# Reading a nanobody's interface with a transcriptional repressor

Our target was a transcriptional repressor, or possibly one domain of it: MEEKSEICILEKKGVKPTANRILVLRALLAAARPVSLPELEEVLERMDKSSIFRVLGLFLEHRVVHTIDDGSGALKYELCDGETACSVDDMHIHFHCEACRRTYCFKTLHIPSIVLPEGFVMQSVNYVVKGLCPDCASKRMDE

Our starting binder was this nanobody: EVQLVESGGGVVQPGGSLRLSCVASRIIPRLYVVAWYRQTPGNQRDWLATIFLEGFGYYADSVKGRFTVSRDNAKNTVYLQMNSLRPEDTALYYCRDLDRGYWGQGTLVTVSS

Computed backbone of the complex, before any changes:
């Protein structure tokens, strides 16, 4: 049942389902948040790094995933919501936890309007909030 | 409007080397994940290599060991170093911004004696 659902997701995006592709998709679905390559390697411990890279590249090409630059120096990967282009330039708010290094996407929050000084032209904005996630904030308070 | 420009193609003898460049226009503020492809007439574009922002690269079996991808993030540029070139490497070479879906216009590589 779950494998048929994942097969449908991949086929809808024009990706032929293979065992490795289904495994990576499952890891992304289970995370339900943007994940880094090291996080995927940890979850997919029996899959070699090169195979994970190959699947991620294919998923980017077919818009199964998009990238997020949260300023950490490492890219995060998140499943696309719809059929239209998802890109690193999306106007979502992302939250980066300084303690656990996880990144969250707040898709329901609107990016605040930005008014630049006269003469400045906005081409893109990357809105990343940094702080402590609820789990890490609770742990800090218990200390 | 042109988003990516490949350069560095040309004519080279078998066993020779070429370095291709993929330069992003100003409408791409930063290249994240970039792939290289090649195409011969009448065929689909073949994937060759991909490089991630962090500098990790991976390769198709047909070019592994001969081709190397690299990047200069300060110049928003990605490179394909091609060594030990063979006549079957003759093709039009393209880079692609995998994040945004843009293709370059291609640069021709001809390997002939």
């Amino acid at each position: 049942m779950e494998e048929k659902s994942e097969i449908c997701i991949l086929e809808k995006k024009g990706v032929k389902p293979t065992a490795n592709r289904i495994l990576v998709l499952r890891a992304l679905l289970a995370a339900a948040r943007p994940v880094s390559l090291p996080e995927l390697e940890e979850v997919l411990e029996r899959m070699d790094k090169s195979s994970i890279f190959r699947v991620l590249g294919l998923f980017l090409e077919h818009r199964v995933v998009h990238t997020i630059d949260d300023g950490s120096g490492a890219l995060k990967y998140e499943l696309c919501d719809g059929e239209t282009a998802c890109s690193v330039d999306d106007m979502h708010i992302h939250f980066h936890c300084e303690a656990c290094r996880r990144t969250y996407c707040f898709k329901t929050l609107h990016i605040p309007s930005i008014v630049l000084p006269e003469g400045f032209v906005m081409q893109s904005v990357n809105y990343v909030v940094k702080g402590l996630c609820p789990d890490c904030a609770s742990k800090r308070m218990d200390e | 409007e042109v988003q990516l420009v490949e350069s560095g193609g040309g004519v080279v003898q078998p066993g020779g080397s070429l370095r291709l460049s993929c330069v992003a226009s100003r409408i791409i503020p930063r290249l994240y994940v970039v792939a290289w492809y090649r195409q011969t007439p009448g065929n689909q574009r073949d994937w060759l290599a991909t490089i991630f922002l962090e500098g990790f690269g991976y390769y198709a079996d047909s070019v592994k060991g001969r081709f190397t991808v690299s990047r200069d993030n300060a110049k928003n540029t990605v490179y394909l170093q091609m060594n030990s070139l063979r006549p079957e490497d003759t093709a039009l070479y393209y880079c692609r911004d995998l994040d945004r879906g843009y293709w370059g216009q291609g640069t021709l590589v001809t390997v002939s004696s």

The site combined a helical surface, including target F53, R54, G57, L60 and E61, with a stretch of strand and loop from T67 to Y77. Residues are numbered sequentially along each chain, without an antibody scheme. Every complex here was modelled and every outcome predicted, with nothing measured.

## 1. D99→R

Given D99→R in CDR3, the model expected greatly diminished binding compared with the start. The aspartate had lain against target T67 and hydrogen-bonded to it; with arginine, the binder could not be placed reliably. Either length or reversed charge may have been responsible. D99 stayed.

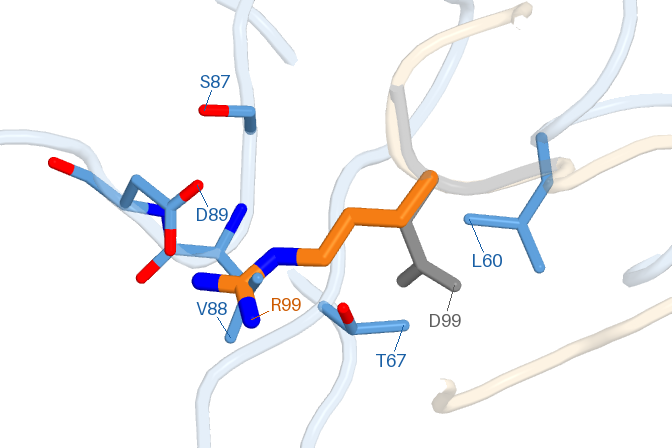
D99→R laid onto the earlier pose near target T67 and D89, with the old side chain gray, the new one orange and target residues blue. Only one of the repeated predictions is pictured each time, with dashes for its possible hydrogen bonds; the description keeps to bonds found in a majority of the models.

## 2. E54→F

Relative to the start, E54→F in CDR2 seemed to strongly disfavor complex formation in the model. The glutamate had hydrogen-bonded to the backbone of target L75, which a phenyl ring cannot do. No dependable pose emerged to check that explanation, and the mutation was dropped.

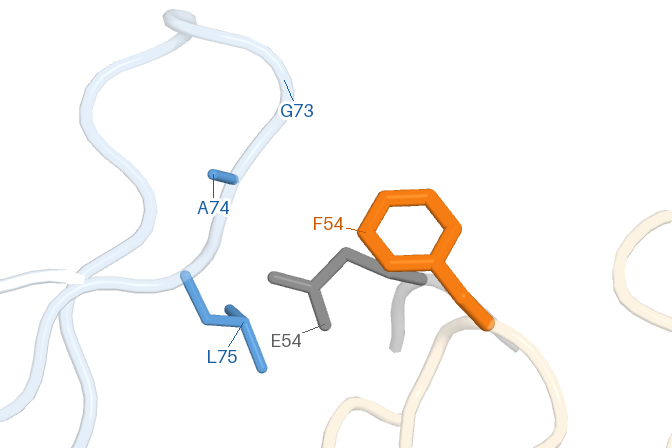
E54→F beside target G73, A74 and L75.

## 3. Y32→W

The Y32→W variant was predicted to bind less avidly than the start. This CDR1 tyrosine had hydrogen-bonded to target D69 and rested against D69, L75 and V88. Tryptophan is larger and lacks the hydroxyl, and either might have mattered, but its placement was uncertain. Y32 remained.

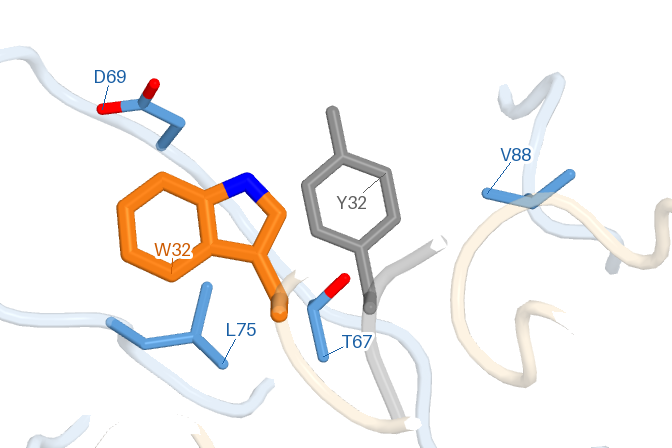
Y32→W among target T67, D69, L75 and V88.

## 4. F52→D

With F52→D in CDR2, predicted binding went up. The phenylalanine had touched target L37, F53, L56 and Y77, whereas aspartate touched only F53. But look at its neighbors: binder V33 and T50 now reached target F53, and binder F56 reached target S50. Removing the ring may have let the surrounding surface settle closer. This became the best design so far.

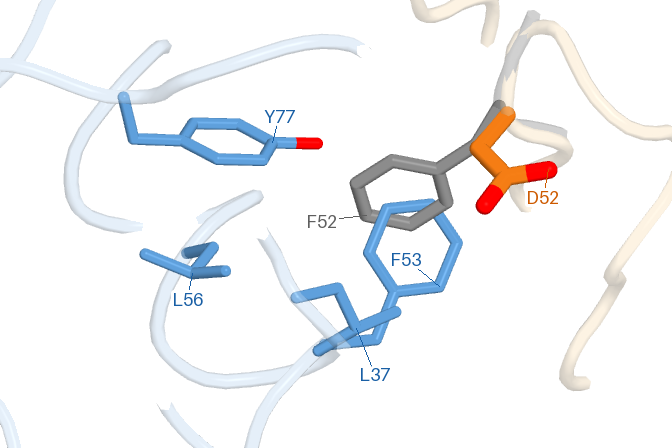
F52→D with target L37, F53, L56 and Y77.

## 5. I51→V

Given I51→V in CDR2, the model expected much weaker binding than for the best design so far. The isoleucine had only grazed target F53, yet the variant had no trustworthy pose. The contacts did not explain so large an effect. I51 stayed.

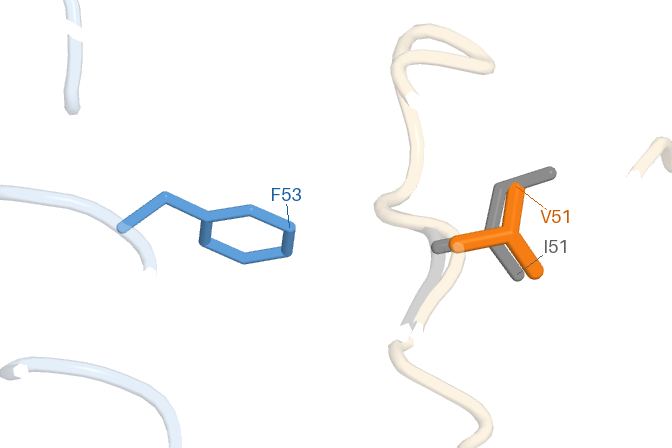
I51→V laid onto the earlier pose near target F53.

## 6. Y58→I

Relative to the best design so far, Y58→I in CDR2 was predicted to strongly favor complex formation. Tyrosine had leaned on target R54; isoleucine met S50, F53 and R54, and binder W47 regained contact with target R54. A compact, branched side chain probably fitted this helix better. The mutation was carried forward alongside F52→D.

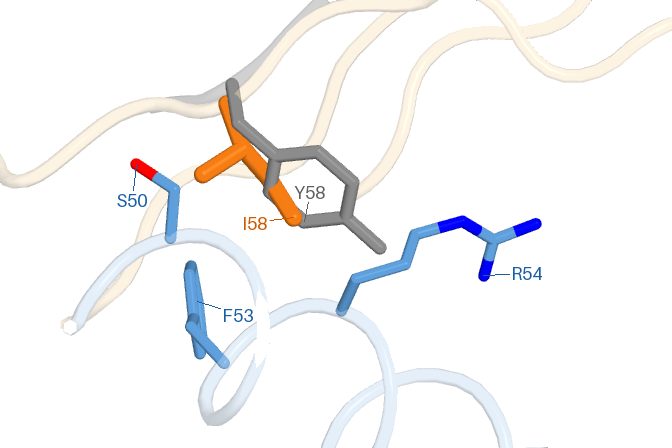
Y58→I with target S50, F53 and R54.

## 7. L98→A

The L98→A variant was expected to bind far less avidly than the best design so far. This CDR3 leucine had covered target G57, L60 and E61, while its backbone hydrogen-bonded to target R63. Glycine leaves room on a helix surface that leucine can fill, and alanine was presumably too short. The variant's pose was unresolved, and L98 stayed.

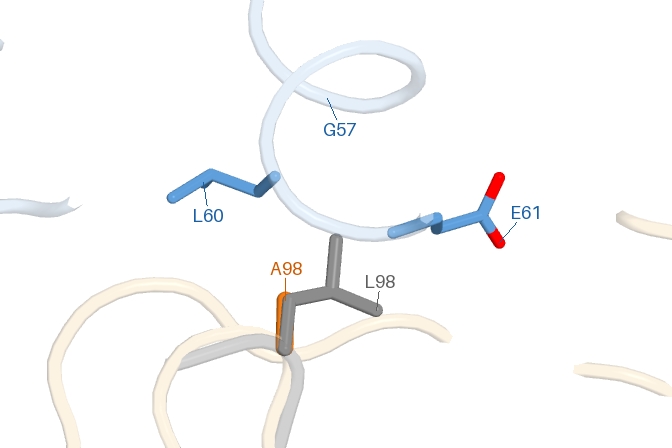
L98→A laid onto the earlier pose near target G57, L60 and E61.

## 8. F56→Q

With F56→Q in CDR2, computed binding went down. The ring had spanned target L37, K49, S50 and F53, while glutamine kept only K49 and F53. A flexible, polar side chain apparently covered this patch less well than a broad, nonpolar one. F56 was retained.

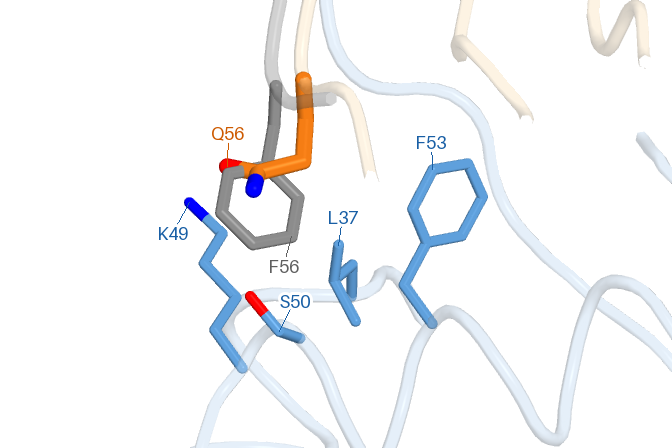
F56→Q among target L37, K49, S50 and F53.

## 9. T50→E

Given T50→E in CDR2, the model expected essentially unaltered binding. Glutamate kept threonine's contact with target F53 and added a salt bridge to target R54. The cost of stripping water from the charges may have offset their attraction. T50 stayed.

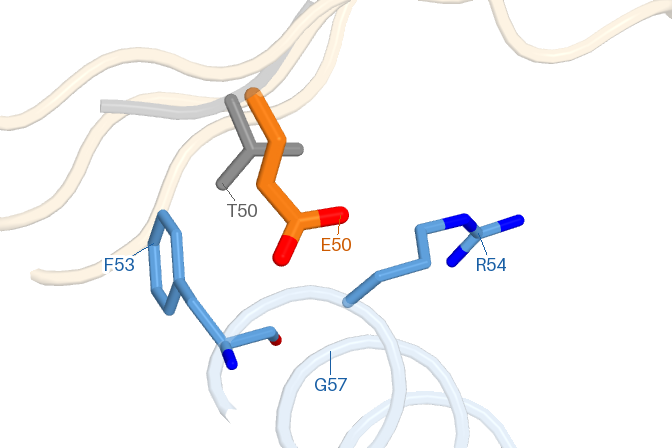
T50→E near target F53, R54 and G57.

## 10. L98→Q

Relative to the best design so far, L98→Q seemed to sharply disfavor the modelled complex. Leucine had sat over target G57, L60 and E61; glutamine gave no reliable arrangement. Since glutamine is roughly leucine's size, this result and the alanine together suggested a need for both bulk and nonpolar character. L98 remained.

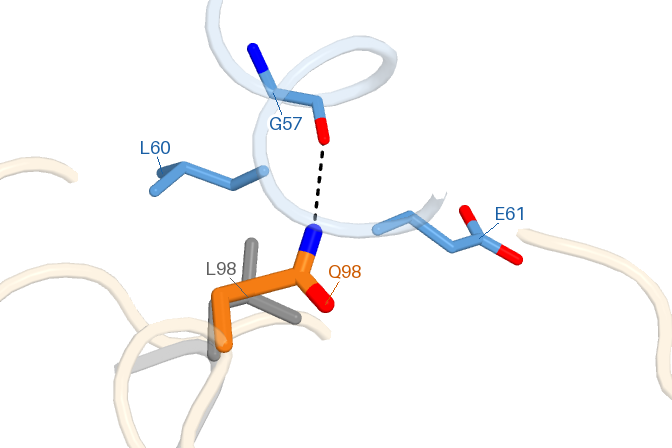
L98→Q beside target G57, L60 and E61.

## 11. D52→F

The D52→F variant was predicted to bind much less avidly than the best design so far. The restored ring touched target Y77 as well as F53, and binder E54 recovered its hydrogen bond to the target L75 backbone. However, binder V33 and T50 lost target F53, and binder F56 lost target L37. Again, the ring appeared to obstruct its neighbors, and D52 stayed.

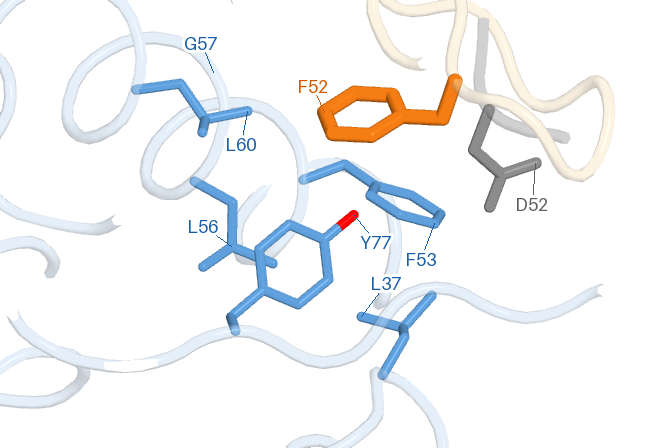
D52→F with target residues including L37, F53 and Y77.

## 12. I51→V

With I51→V, now in the presence of binder I58, predicted binding stayed about level. Valine, like isoleucine, merely brushed target F53. The difference from design 5 could reflect the changed background or variability in the prediction; the contacts did not settle it. I51 was kept.

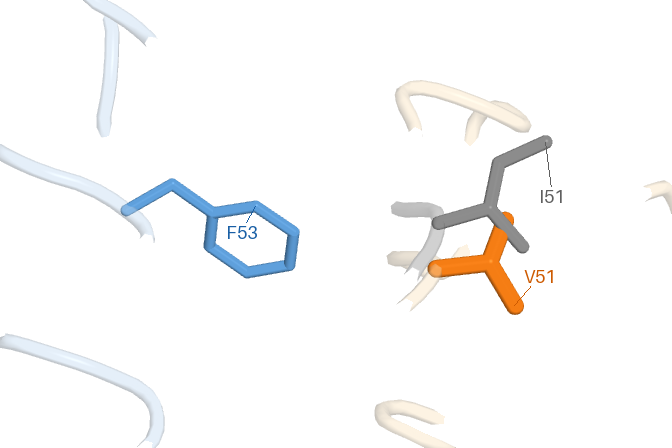
I51→V beside target F53.

## 13. I51→P

Given I51→P, the model expected severely diminished binding. There was little contact with target F53 to lose, yet the binder no longer docked convincingly. Proline restricts the backbone and removes an amide hydrogen, so it may have distorted the start of CDR2. The mutation was discarded.

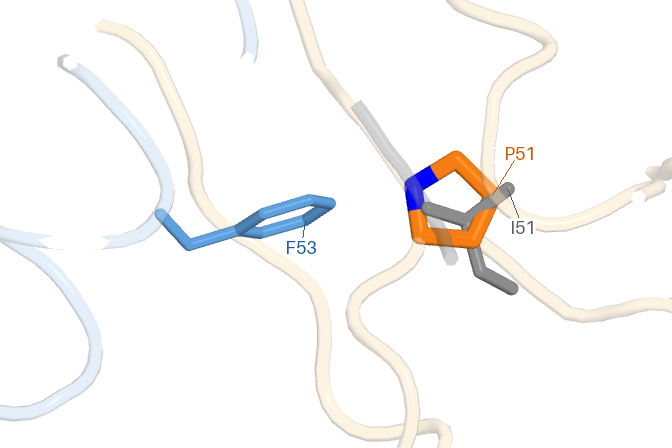
I51→P laid onto the earlier pose beside target F53.

## 14. Y32→W

Relative to the best design so far, Y32→W was predicted to strongly disfavor complex formation. This time we could see a pose: tryptophan kept contact with target D69 and L75 and added T67 and I68, but lost the hydrogen bond to D69. Wider contact apparently could not replace tyrosine's hydroxyl. Y32 stayed.

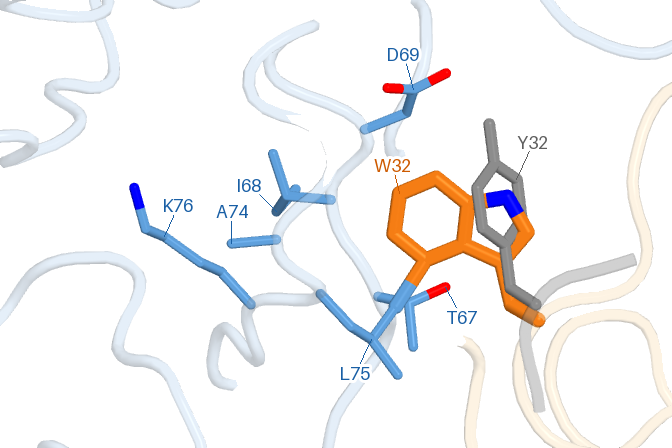
Y32→W with target residues including T67, I68, D69 and L75.

## 15. T50→N

The T50→N variant was expected to bind about as well as the best design so far. Asparagine lay against target F53, as threonine and glutamate had, suggesting that several polar side chains could supply this contact. T50 remained.

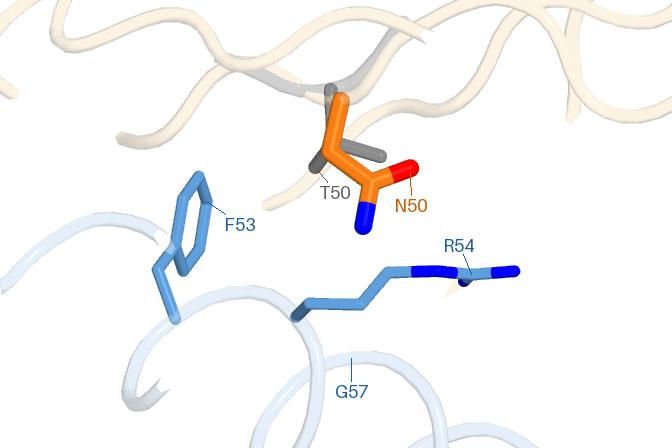
T50→N near target F53, R54 and G57.

## 16. E54→R

With E54→R in the binder, computed binding hardly moved. By now the glutamate only skimmed target G73 and A74. Arginine hydrogen-bonded to the G73 backbone, while binder D99 lost its packing against target T67. Those changes may have balanced, and charge seemed to matter little here. E54 was kept.

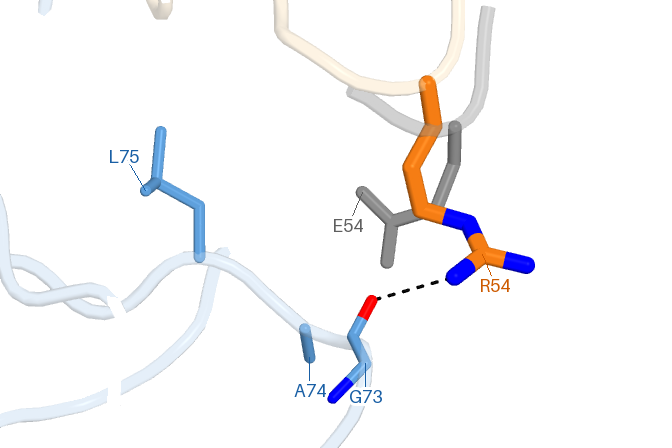
E54→R beside target G73, A74 and L75.

## 17. D99→S

Given D99→S, the model expected much the same binding. Serine preserved the hydrogen bond and packing with target T67 and the backbone hydrogen bond to target R63, although binder F56 lost touch with target L37. Negative charge therefore looked dispensable, and arginine's earlier trouble may have been its bulk or positive charge. D99 stayed.

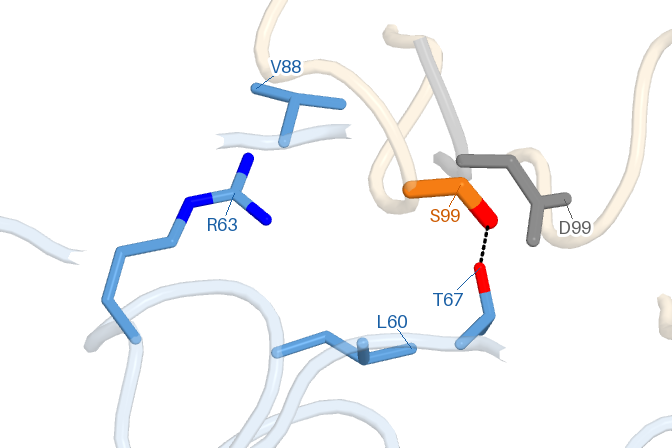
D99→S with target L60, R63, T67 and V88.

## What this target wants from a binder

The best design overall carried F52→D + Y58→I and had a confidently modelled interface, with far better predicted binding than the start: EVQLVESGGGVVQPGGSLRLSCVASRIIPRLYVVAWYRQTPGNQRDWLATIDLEGFGIYADSVKGRFTVSRDNAKNTVYLQMNSLRPEDTALYYCRDLDRGYWGQGTLVTVSS

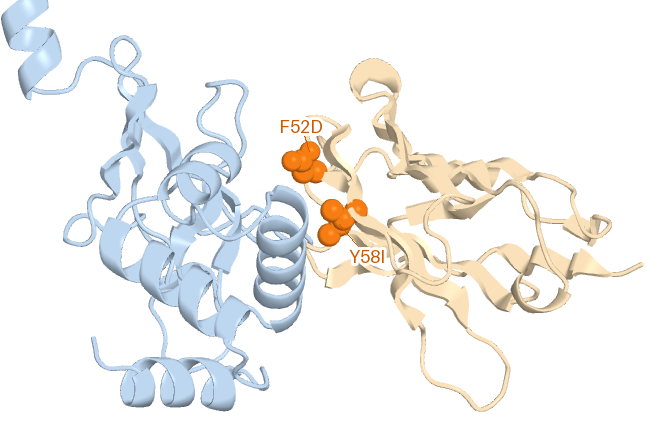
The whole final complex, with the target pale blue, the binder pale orange and the side chains from F52→D + Y58→I as orange spheres.

The predictions favored a close, shared fit around target F53. On the binder, that meant aspartate over phenylalanine at 52, an aromatic ring at 56 and a branched nonpolar side chain at 58. Whether aspartate helped through size or charge was not separated. They also favored leucine at 98 over target G57, tyrosine at 32 bonding to target D69, and a small hydrogen-bonding residue at 99 facing target T67.

Binder R30 formed a salt bridge with target D69, and binder R96 and Y37 engaged target E61, but their importance went untested. Binder position 50 tolerated the polar replacements tried, and 54 tolerated arginine in the later background.

The predictions argued against phenylalanine at binder 52 or 54, tryptophan at 32, glutamine at 56, arginine at 99, proline at 51, and a short or polar residue at 98. Valine at 51 was neutral at best. Overall, they favored side chains that fitted together with their neighbors, even when an alternative touched more of the target by itself.